# Designing a minibinder against Xanthomonas CheW

An isoleucine sits midway along a strand of CheW, a hydrophobic residue between an arginine and glutamate on one side and a second isoleucine and a glutamine on the other. The target, CheW from Xanthomonas, is an adaptor protein in bacterial chemotaxis. None of the binders here has been made or assayed, so every structure and binding effect is a prediction.

Target sequence: MDALTPDALLGDADAAAQYLTFQLDGETFATSILGIREIIQYRAPTPVPSMPACVRGVINLRGAVVPVVDLQARLGRADSSIGKRSCIVILATEQAQGPQVIGVLVDAVNAVIELADHDIEAAPSFGTHIRRDLLRGMGKVGERFVVLLEMEQVLRVDEIAGETDVLAA

Starting binder, 65 residues: GKPEFQYFVRDKNGRLKEYPKAKSLEEFLENLKKDPDLTQEQKEKLEKRAKEDYKQGNHRFYSDL

Folding the sequences together gives this model.
Amino acid sequence: MDALTPDALLGDADAAAQYLTFQLDGETFATSILGIREIIQYRAPTPVPSMPACVRGVINLRGAVVPVVDLQARLGRADSSIGKRSCIVILATEQAQGPQVIGVLVDAVNAVIELADHDIEAAPSFGTHIRRDLLRGMGKVGERFVVLLEMEQVLRVDEIAGETDVLAA
Amino acid sequence: GKPEFQYFVRDKNGRLKEYPKAKSLEEFLENLKKDPDLTQEQKEKLEKRAKEDYKQGNHRFYSDL
């Protein structure tokens, strides 16, 4: 019996992948759902001295201490305002020192979408609001584009912890 | 307006789907009972989580079955 072969499936370069869309200050962003473990309603993190400015503090997630990164601030923008729809997206990440779970504060979570490779274009070079290495690209969704974040790069702990005015000098 | 009761669940293939939006816990639980894609065990687990989250004011998101 001839089932679909792996070669036939591997020849489909347009296989869609899932992305979670969310809001930062009225703008829509998205990231791959790979690594997302859960999405919770905002809970105020406990501040921890000496954490980087974009880290709001830590939360207790079923006994684990999880740092919460203010994604808007991490992208070089103002600190997030907390509202009724604020959420923390819990991500499993791979770091130089091993795996780590990190929470990411967003203004709201919208939907899950699917994008094939042909729906993704390189980020345009206009503006300097977001470092280009933090972007996966621009995803076409109907008549609109959504900024795709490369969350593994955005959440690199060695960059966040070492991100200081000293390195920017 | 915007839905107050929104859930995301990860299915058996690891894919994330948005569960049908609801205006209340009761409506969510009715939708859950009708879901043909979940086992009874999964439905019971989600019911327990939804009730606990409701007590804590968290009406928005699950991603784990």

Each variant is built on the parent sequence, meaning the best design so far, and compared with it. The starting binder has no reliably predicted position on CheW.

## The third strand and the loop before it

D64F replaces Asp64 on the binder's third strand, where no contacts can yet be assigned. With D64F, the predicted hold of the binder on the target is about unchanged. The complex is still uncertain, so nothing can be said about what the ring touches. The parent sequence stays as it is.

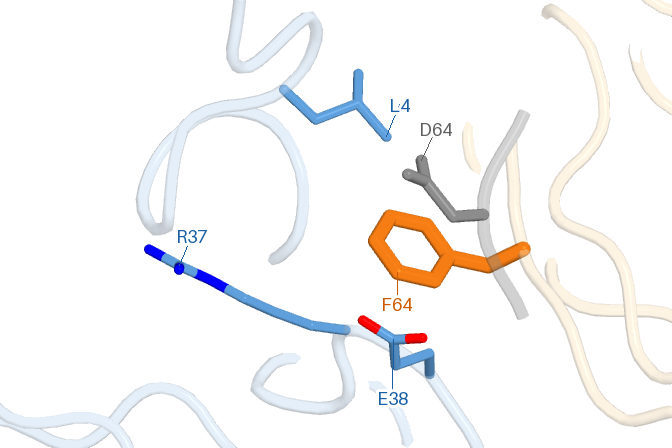
D64F near target Leu4, Arg37 and Glu38, with the old binder laid onto the new pose, the old side chain in gray, the new one in orange and target residues in blue. In every panel, a dashed line is a polar contact in that particular model; the text goes by what most predictions agree on, which may be fewer bonds.

R60V changes Arg60 on the same strand, also without known contacts. The computed verdict on R60V is greatly improved binding. The binder now settles into a defined position, with Val60 against target Ile39 and Cys87. A compact, branched side chain favors strand structure and probably suits this nonpolar patch better than a long, charged one. This variant becomes the parent sequence.

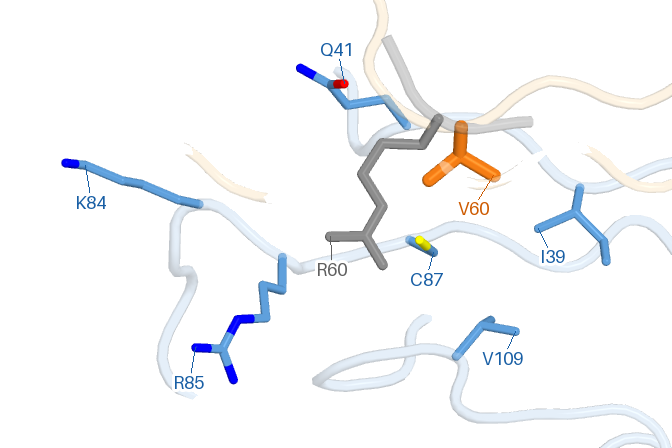
R60V among target Ile39, Gln41, Lys84, Arg85, Cys87 and Val109.

Y62K replaces binder Tyr62, which lies along target Arg37, Glu38 and Ile39 and hydrogen bonds to the Arg37 backbone. Once Y62K is in place, the binder is predicted to bind far more loosely. Its placement becomes uncertain again. Lysine might pair with target Glu38, but it likely cannot replace the broad face of a ring. Tyr62 stays.

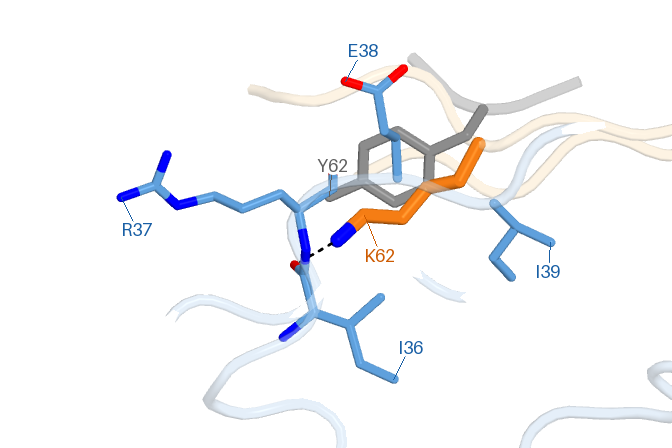
Y62K beside target Ile36, Arg37, Glu38 and Ile39.

H59L alters binder His59, a loop residue that rests on target Gln41 and makes a backbone hydrogen bond to it. For variant H59L, the prediction is a gain in affinity. Leu59 keeps that bond and leans on target Lys84 and Arg85, whose long carbon stems plausibly suit a nonpolar neighbor. Elsewhere, binder Glu4 gains a backbone hydrogen bond to target Arg85, and binder Gln6 bonds to the backbone of target Asn110. H59L is carried forward.

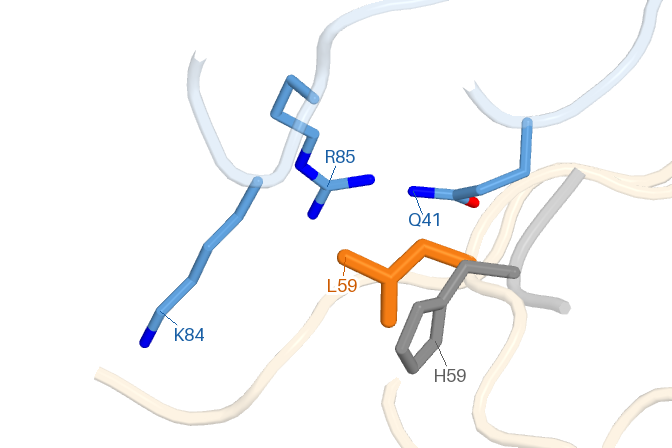
H59L with target Gln41, Lys84 and Arg85.

## The first two strands and the flanking loops

E4Q neutralizes binder Glu4, the loop residue with the backbone bond to target Arg85. What E4Q does, in the model, is sharply reduce binding. No dependable complex is found. Glutamine could make the same backbone bond, so the likelier cause is the loss of negative charge near the arginine. The edit is dropped.

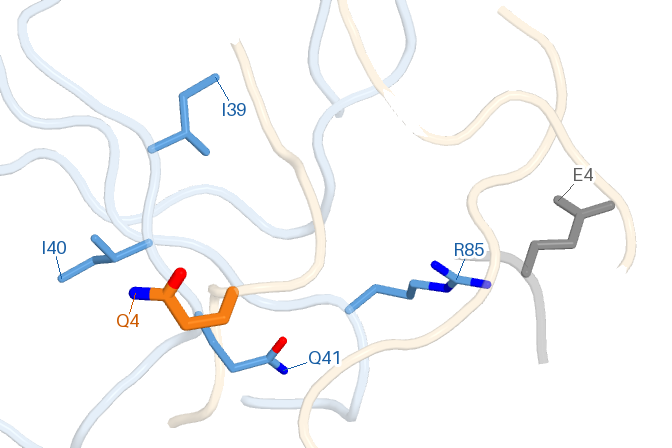
E4Q near target Ile39, Gln41 and Arg85, with the variant laid onto the earlier design's pose.

E18M replaces Glu18 on the binder's second strand, which touches target Ala111 and hydrogen bonds to the backbone of target Val112. Calculations indicate that E18M strongly disfavors complex formation. The binder loses its defined position. Methionine cannot reproduce the glutamate's hydrogen bond, on which this particular parent sequence may depend. Glu18 is kept.

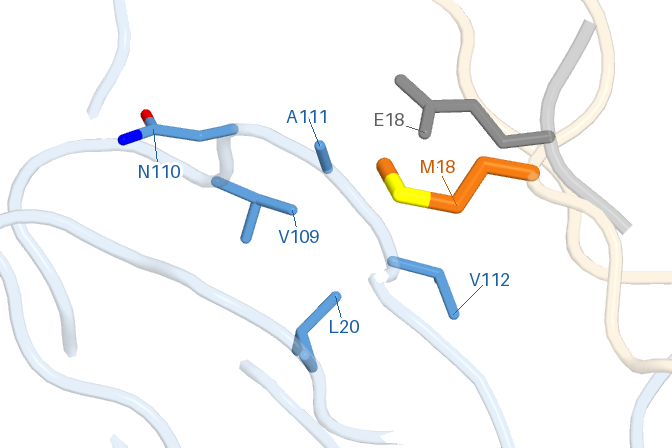
E18M with target Leu20, Val109, Asn110, Ala111 and Val112.

F8P changes Phe8 on the binder's first strand, which sits against target Leu20, Ile39, Val109 and Val112. With F8P, the modelled hold on the target loosens greatly, and the docking becomes unreliable. Proline removes the ring from a hydrophobic patch and lacks the backbone NH used in strand pairing, so both packing and fold may suffer. Phe8 stays.

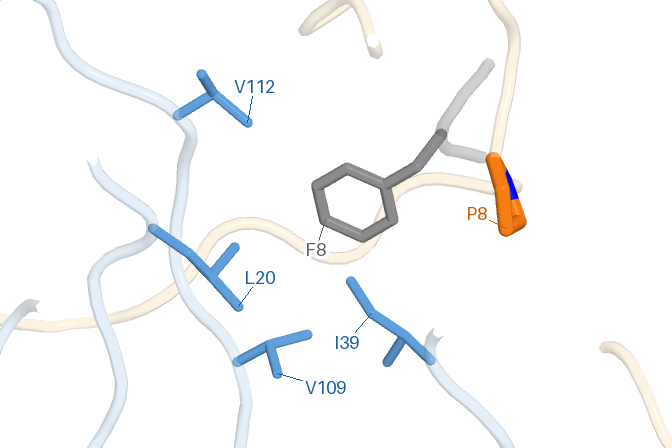
F8P near target Leu20, Ile39, Val109 and Val112, with the variant laid onto the earlier design's pose.

N58I replaces binder Asn58, a loop residue in contact with target Gln41. The predicted verdict on N58I is much reduced binding. The binder shifts, Ile58 finds no lasting partner, and binder Leu59 leaves target Lys84 and Arg85. Asparagine tolerates loop conformations that isoleucine does not, so the edit may reshape this turn. It is not kept.

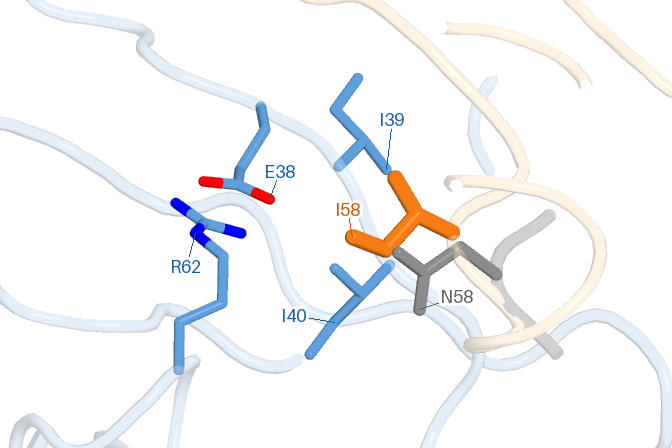
N58I near target Glu38, Ile39, Ile40 and Arg62, with the old binder laid onto the new pose.

R15Q changes Arg15 on the binder's second strand, which lies against target Gln18 and forms a salt bridge with target Glu114. With glutamine in its place, the binder is expected to bind more loosely. Gln15 still touches target Gln18, but the salt bridge is gone. Binder Val60 gains a backbone hydrogen bond to target Gln41, apparently too little to offset the lost charge pair. Arg15 stays.

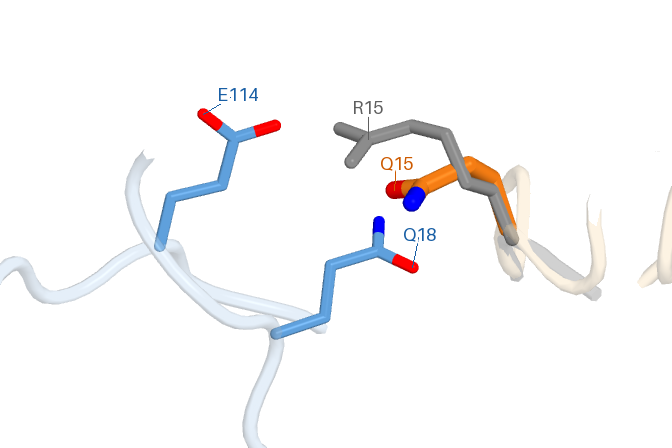
R15Q with target Gln18 and Glu114.

L16Y replaces binder Leu16, which nestles against target Ile33 and Val112 and makes a backbone hydrogen bond to target Gln18. Variant L16Y gives a large predicted loss of affinity. The model can no longer place the binder with confidence. A rigid aromatic ring is probably too bulky for the space that leucine fills. The parent sequence is unchanged.

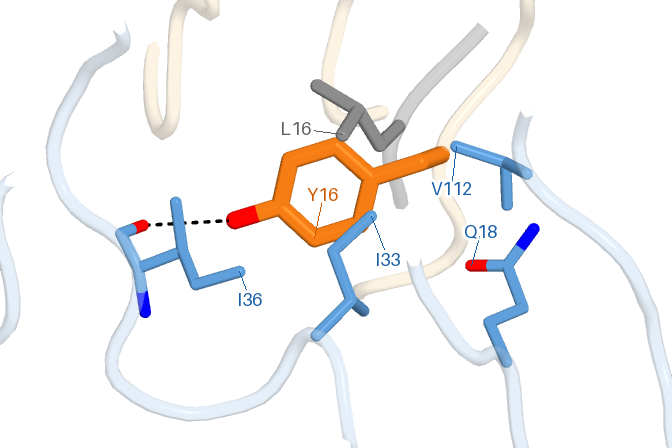
L16Y among target Gln18, Ile33, Ile36 and Val112.

## Around target Arg37 and Asn110

E18M+K21I+Y62F edits three binder positions together. Glu18 touches target Ala111 and bonds to the target Val112 backbone, and the loop residue Lys21 grazes target Asn110. Tyr62 rests on target Arg37 and Glu38 and bonds to the Arg37 backbone. What the combination does, by prediction, is boost binding, and it becomes the parent sequence.

Met18 now lies on target Asn110 and Ala111, Ile21 brushes target Arg85, and Phe62 covers target Arg37, Glu38 and Ile39. Binder Glu4 trades its backbone bond to target Arg85 for a salt bridge, binder Arg10 bonds to the target Arg37 backbone, and binder Leu59 rests on target Gln41. Binder Gln6 loses its bond to target Asn110, and binder Phe8 leaves target Leu20. No single edit can take the credit. Since E18M alone fares badly, its effect seems to depend on the edits that accompany it.

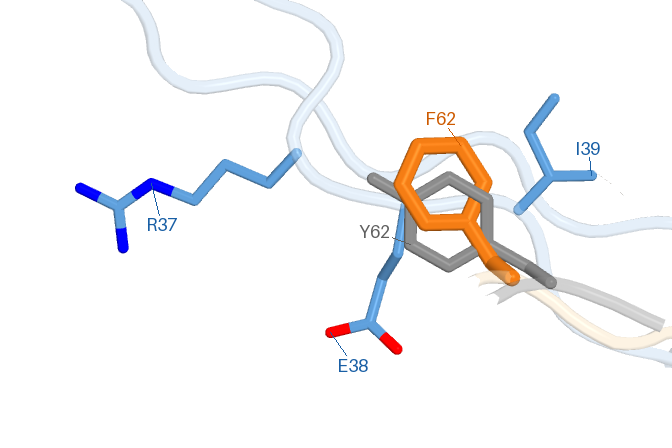
Y62F, one edit of this variant, with target Arg37, Glu38 and Ile39.

M18L replaces binder Met18, which lies across target Asn110 and Ala111. Calculations indicate that M18L disfavors complex formation. Leu18 only skims those residues, perhaps because a shorter, branched side chain cannot follow the surface as methionine does. Met18 is retained.

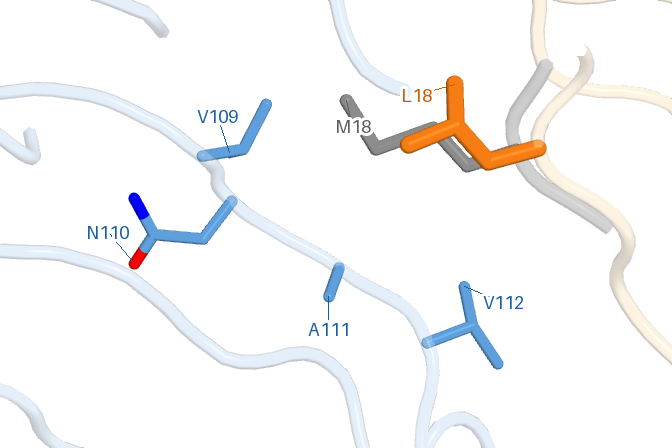
M18L with target Val109, Asn110, Ala111 and Val112.

L16F changes binder Leu16, still against target Ile33 and Val112 and still bonded through its backbone to target Gln18. With L16F, the predicted hold on the target loosens markedly. No trustworthy arrangement emerges. Phenylalanine fares like tyrosine here, which points to the size or shape of the ring more than to a hydroxyl. Leu16 stays.

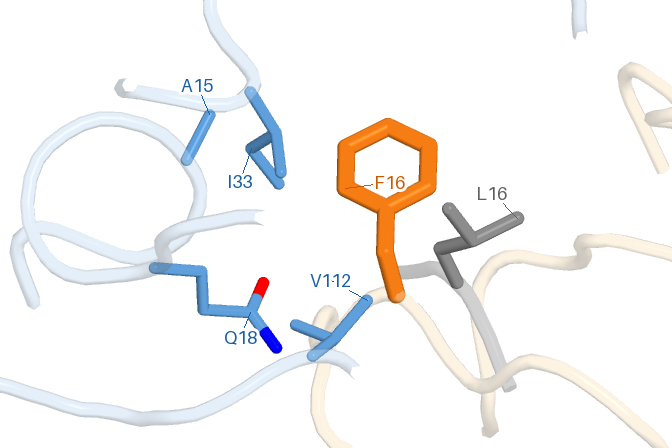
L16F near target Ala15, Gln18, Ile33 and Val112.

Q6Y replaces Gln6 on the binder's first strand, which at this stage hydrogen bonds to the backbone of target Val109. The computed verdict on Q6Y is greatly reduced binding. The binder's position becomes uncertain. Tyrosine probably cannot make the same bond and may crowd the interface. The edit is set aside.

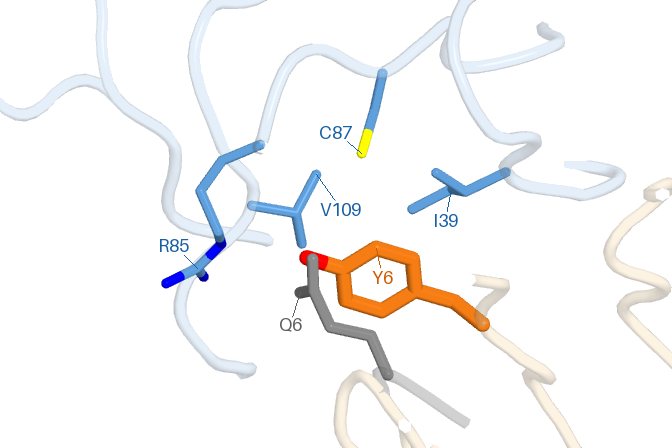
Q6Y among target Ile39, Arg85, Cys87 and Val109.

## Along the target strand from Gln41 to Arg37

L59M changes binder Leu59, which rests on target Gln41 and bonds to it through the backbone. With methionine there, the binder is predicted to bind about as before. Met59 keeps the hydrogen bond but not the packing, which suggests that this side-chain contact contributes little. The parent sequence keeps Leu59.

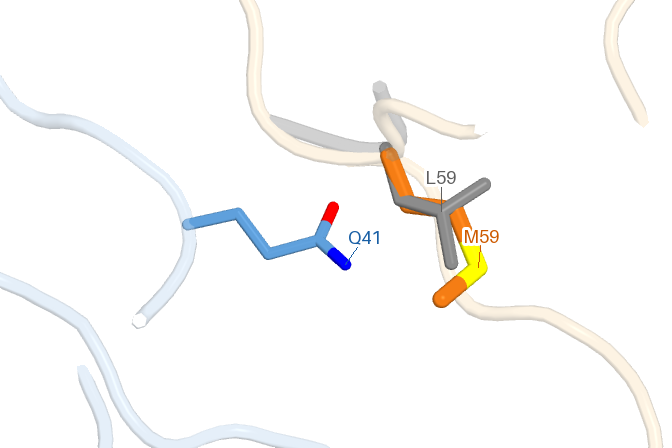
L59M beside target Gln41.

F61S replaces Phe61 on the binder's third strand, a residue with no consistent contact with CheW. Variant F61S gives a predicted gain in affinity. Ser61 does not engage the target either, but binder Val60 regains contact with target Cys87, while binder Leu59 stops packing against target Gln41. The contacts do not clearly explain the gain, though a smaller side chain may let the strand settle differently. F61S joins the parent sequence.

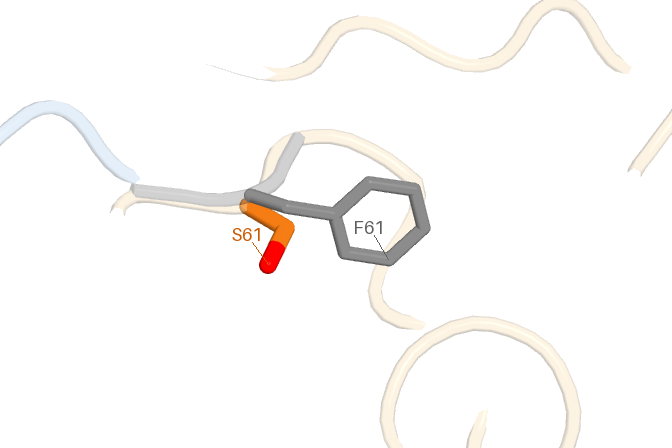
F61S, with no target residue close enough to be drawn.

R10E reverses the charge of Arg10 on the binder's first strand, which hydrogen bonds to the backbone of target Ile36 and Arg37. What R10E does, computationally, is greatly reduce binding. The complex is no longer well defined. Arginine can donate hydrogen bonds to backbone carbonyls, whereas glutamate cannot and would likely be repelled by them. Arg10 stays.

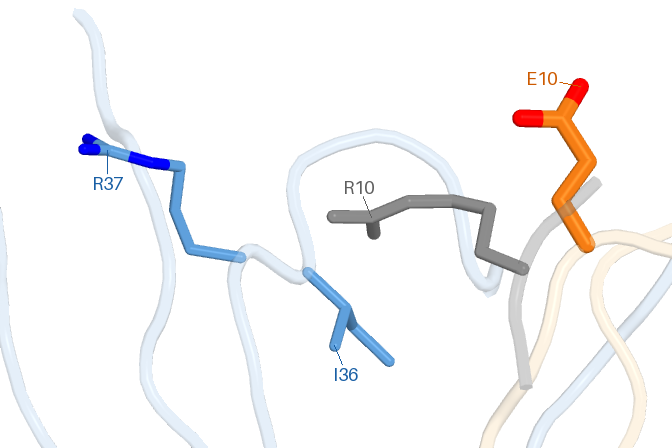
R10E near target Ile36 and Arg37, with the variant laid onto the earlier design's pose.

## The hydrophobic face and its charged rim

R15K+L16I+I21V makes three conservative edits. Binder Arg15 touches target Gln18 and pairs with target Glu114, binder Leu16 bonds to target Gln18 and sits on target Ile33 and Val112, and binder Ile21 just reaches target Arg85. Calculations indicate that the set strongly disfavors complex formation. The binder cannot be placed reliably. Lysine's shorter reach or isoleucine's earlier branching could be responsible, but no edit is isolated. None is carried forward.

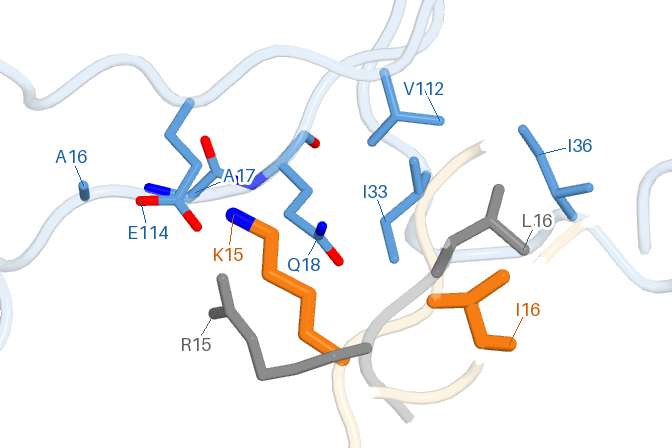
L16I and R15K near target Gln18, Ile33, Val112 and Glu114, with the variant laid onto the earlier design's pose.

F8Y adds a hydroxyl to binder Phe8, now seated on target Ile39 and Val109. With F8Y, the hold on the target is predicted to loosen greatly, and no convincing complex remains. The hydroxyl probably lands in nonpolar surroundings without a hydrogen-bond partner. Phe8 is kept.

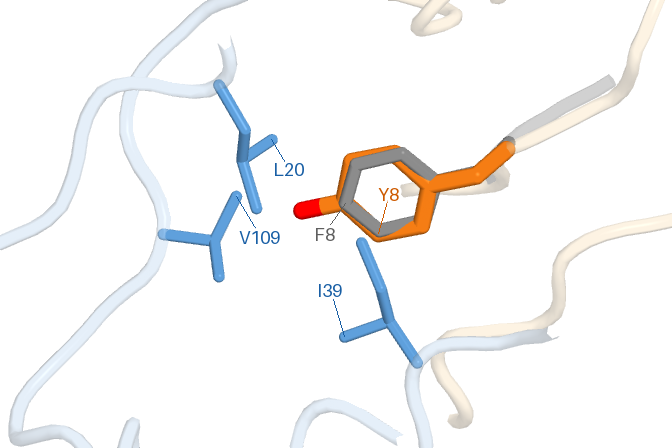
F8Y with target Leu20, Ile39 and Val109.

## What the predictions favor on CheW

The best design is the starting binder with E18M+K21I+H59L+R60V+F61S+Y62F. Its predicted binding is far better than at the start, and its interface is modelled with confidence.

Final binder: GKPEFQYFVRDKNGRLKMYPIAKSLEEFLENLKKDPDLTQEQKEKLEKRAKEDYKQGNLVSFSDL

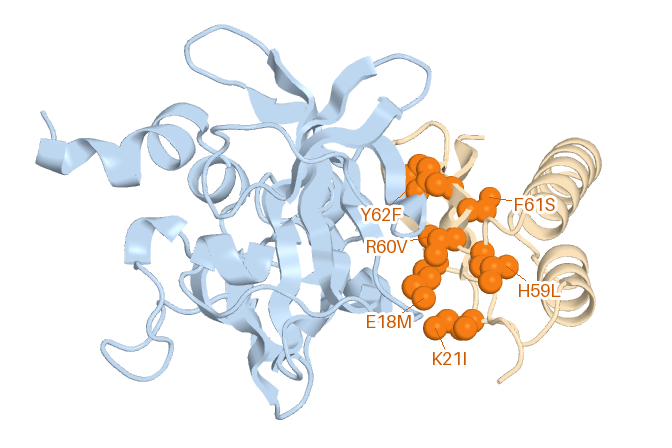
The whole final complex, with the target in pale blue, the binder in pale orange and side chains that differ from the start as orange spheres.

The predictions favor a close-fitting hydrophobic center around target Ile39. Binder position 60 suits a small, branched valine, which meets target Ile39, Ile40, Gln41 and Cys87. Position 62 suits an aromatic ring along target Arg37 to Ile39, and position 8 suits phenylalanine on target Ile39 and Val109. Nearby, binder position 16 prefers leucine against target Ile33 and Val112. Methionine does better than leucine at position 18, by target Asn110, although it has only done well alongside K21I+Y62F.

Around that center, the models favor specific polar partners: binder Arg10 for the backbone of target Ile36 and Arg37, and binder Arg15 for target Glu114. Backbone hydrogen bonds from binder Leu16 to target Gln18 and from binder Leu59 to target Gln41 complete the interface. Position 59 takes leucine or methionine, and position 61 does better with serine than phenylalanine despite making no steady contact.

The edits to avoid, on these predictions, are rings at binder position 16, proline or tyrosine at 8, lysine at 62, and removing the positive charge at 10 or 15. Binder Glu4, Gln6 and Asn58 are also best left alone. They are not among the final design's main contacts, yet the one replacement tried at each brings a large predicted loss of binding.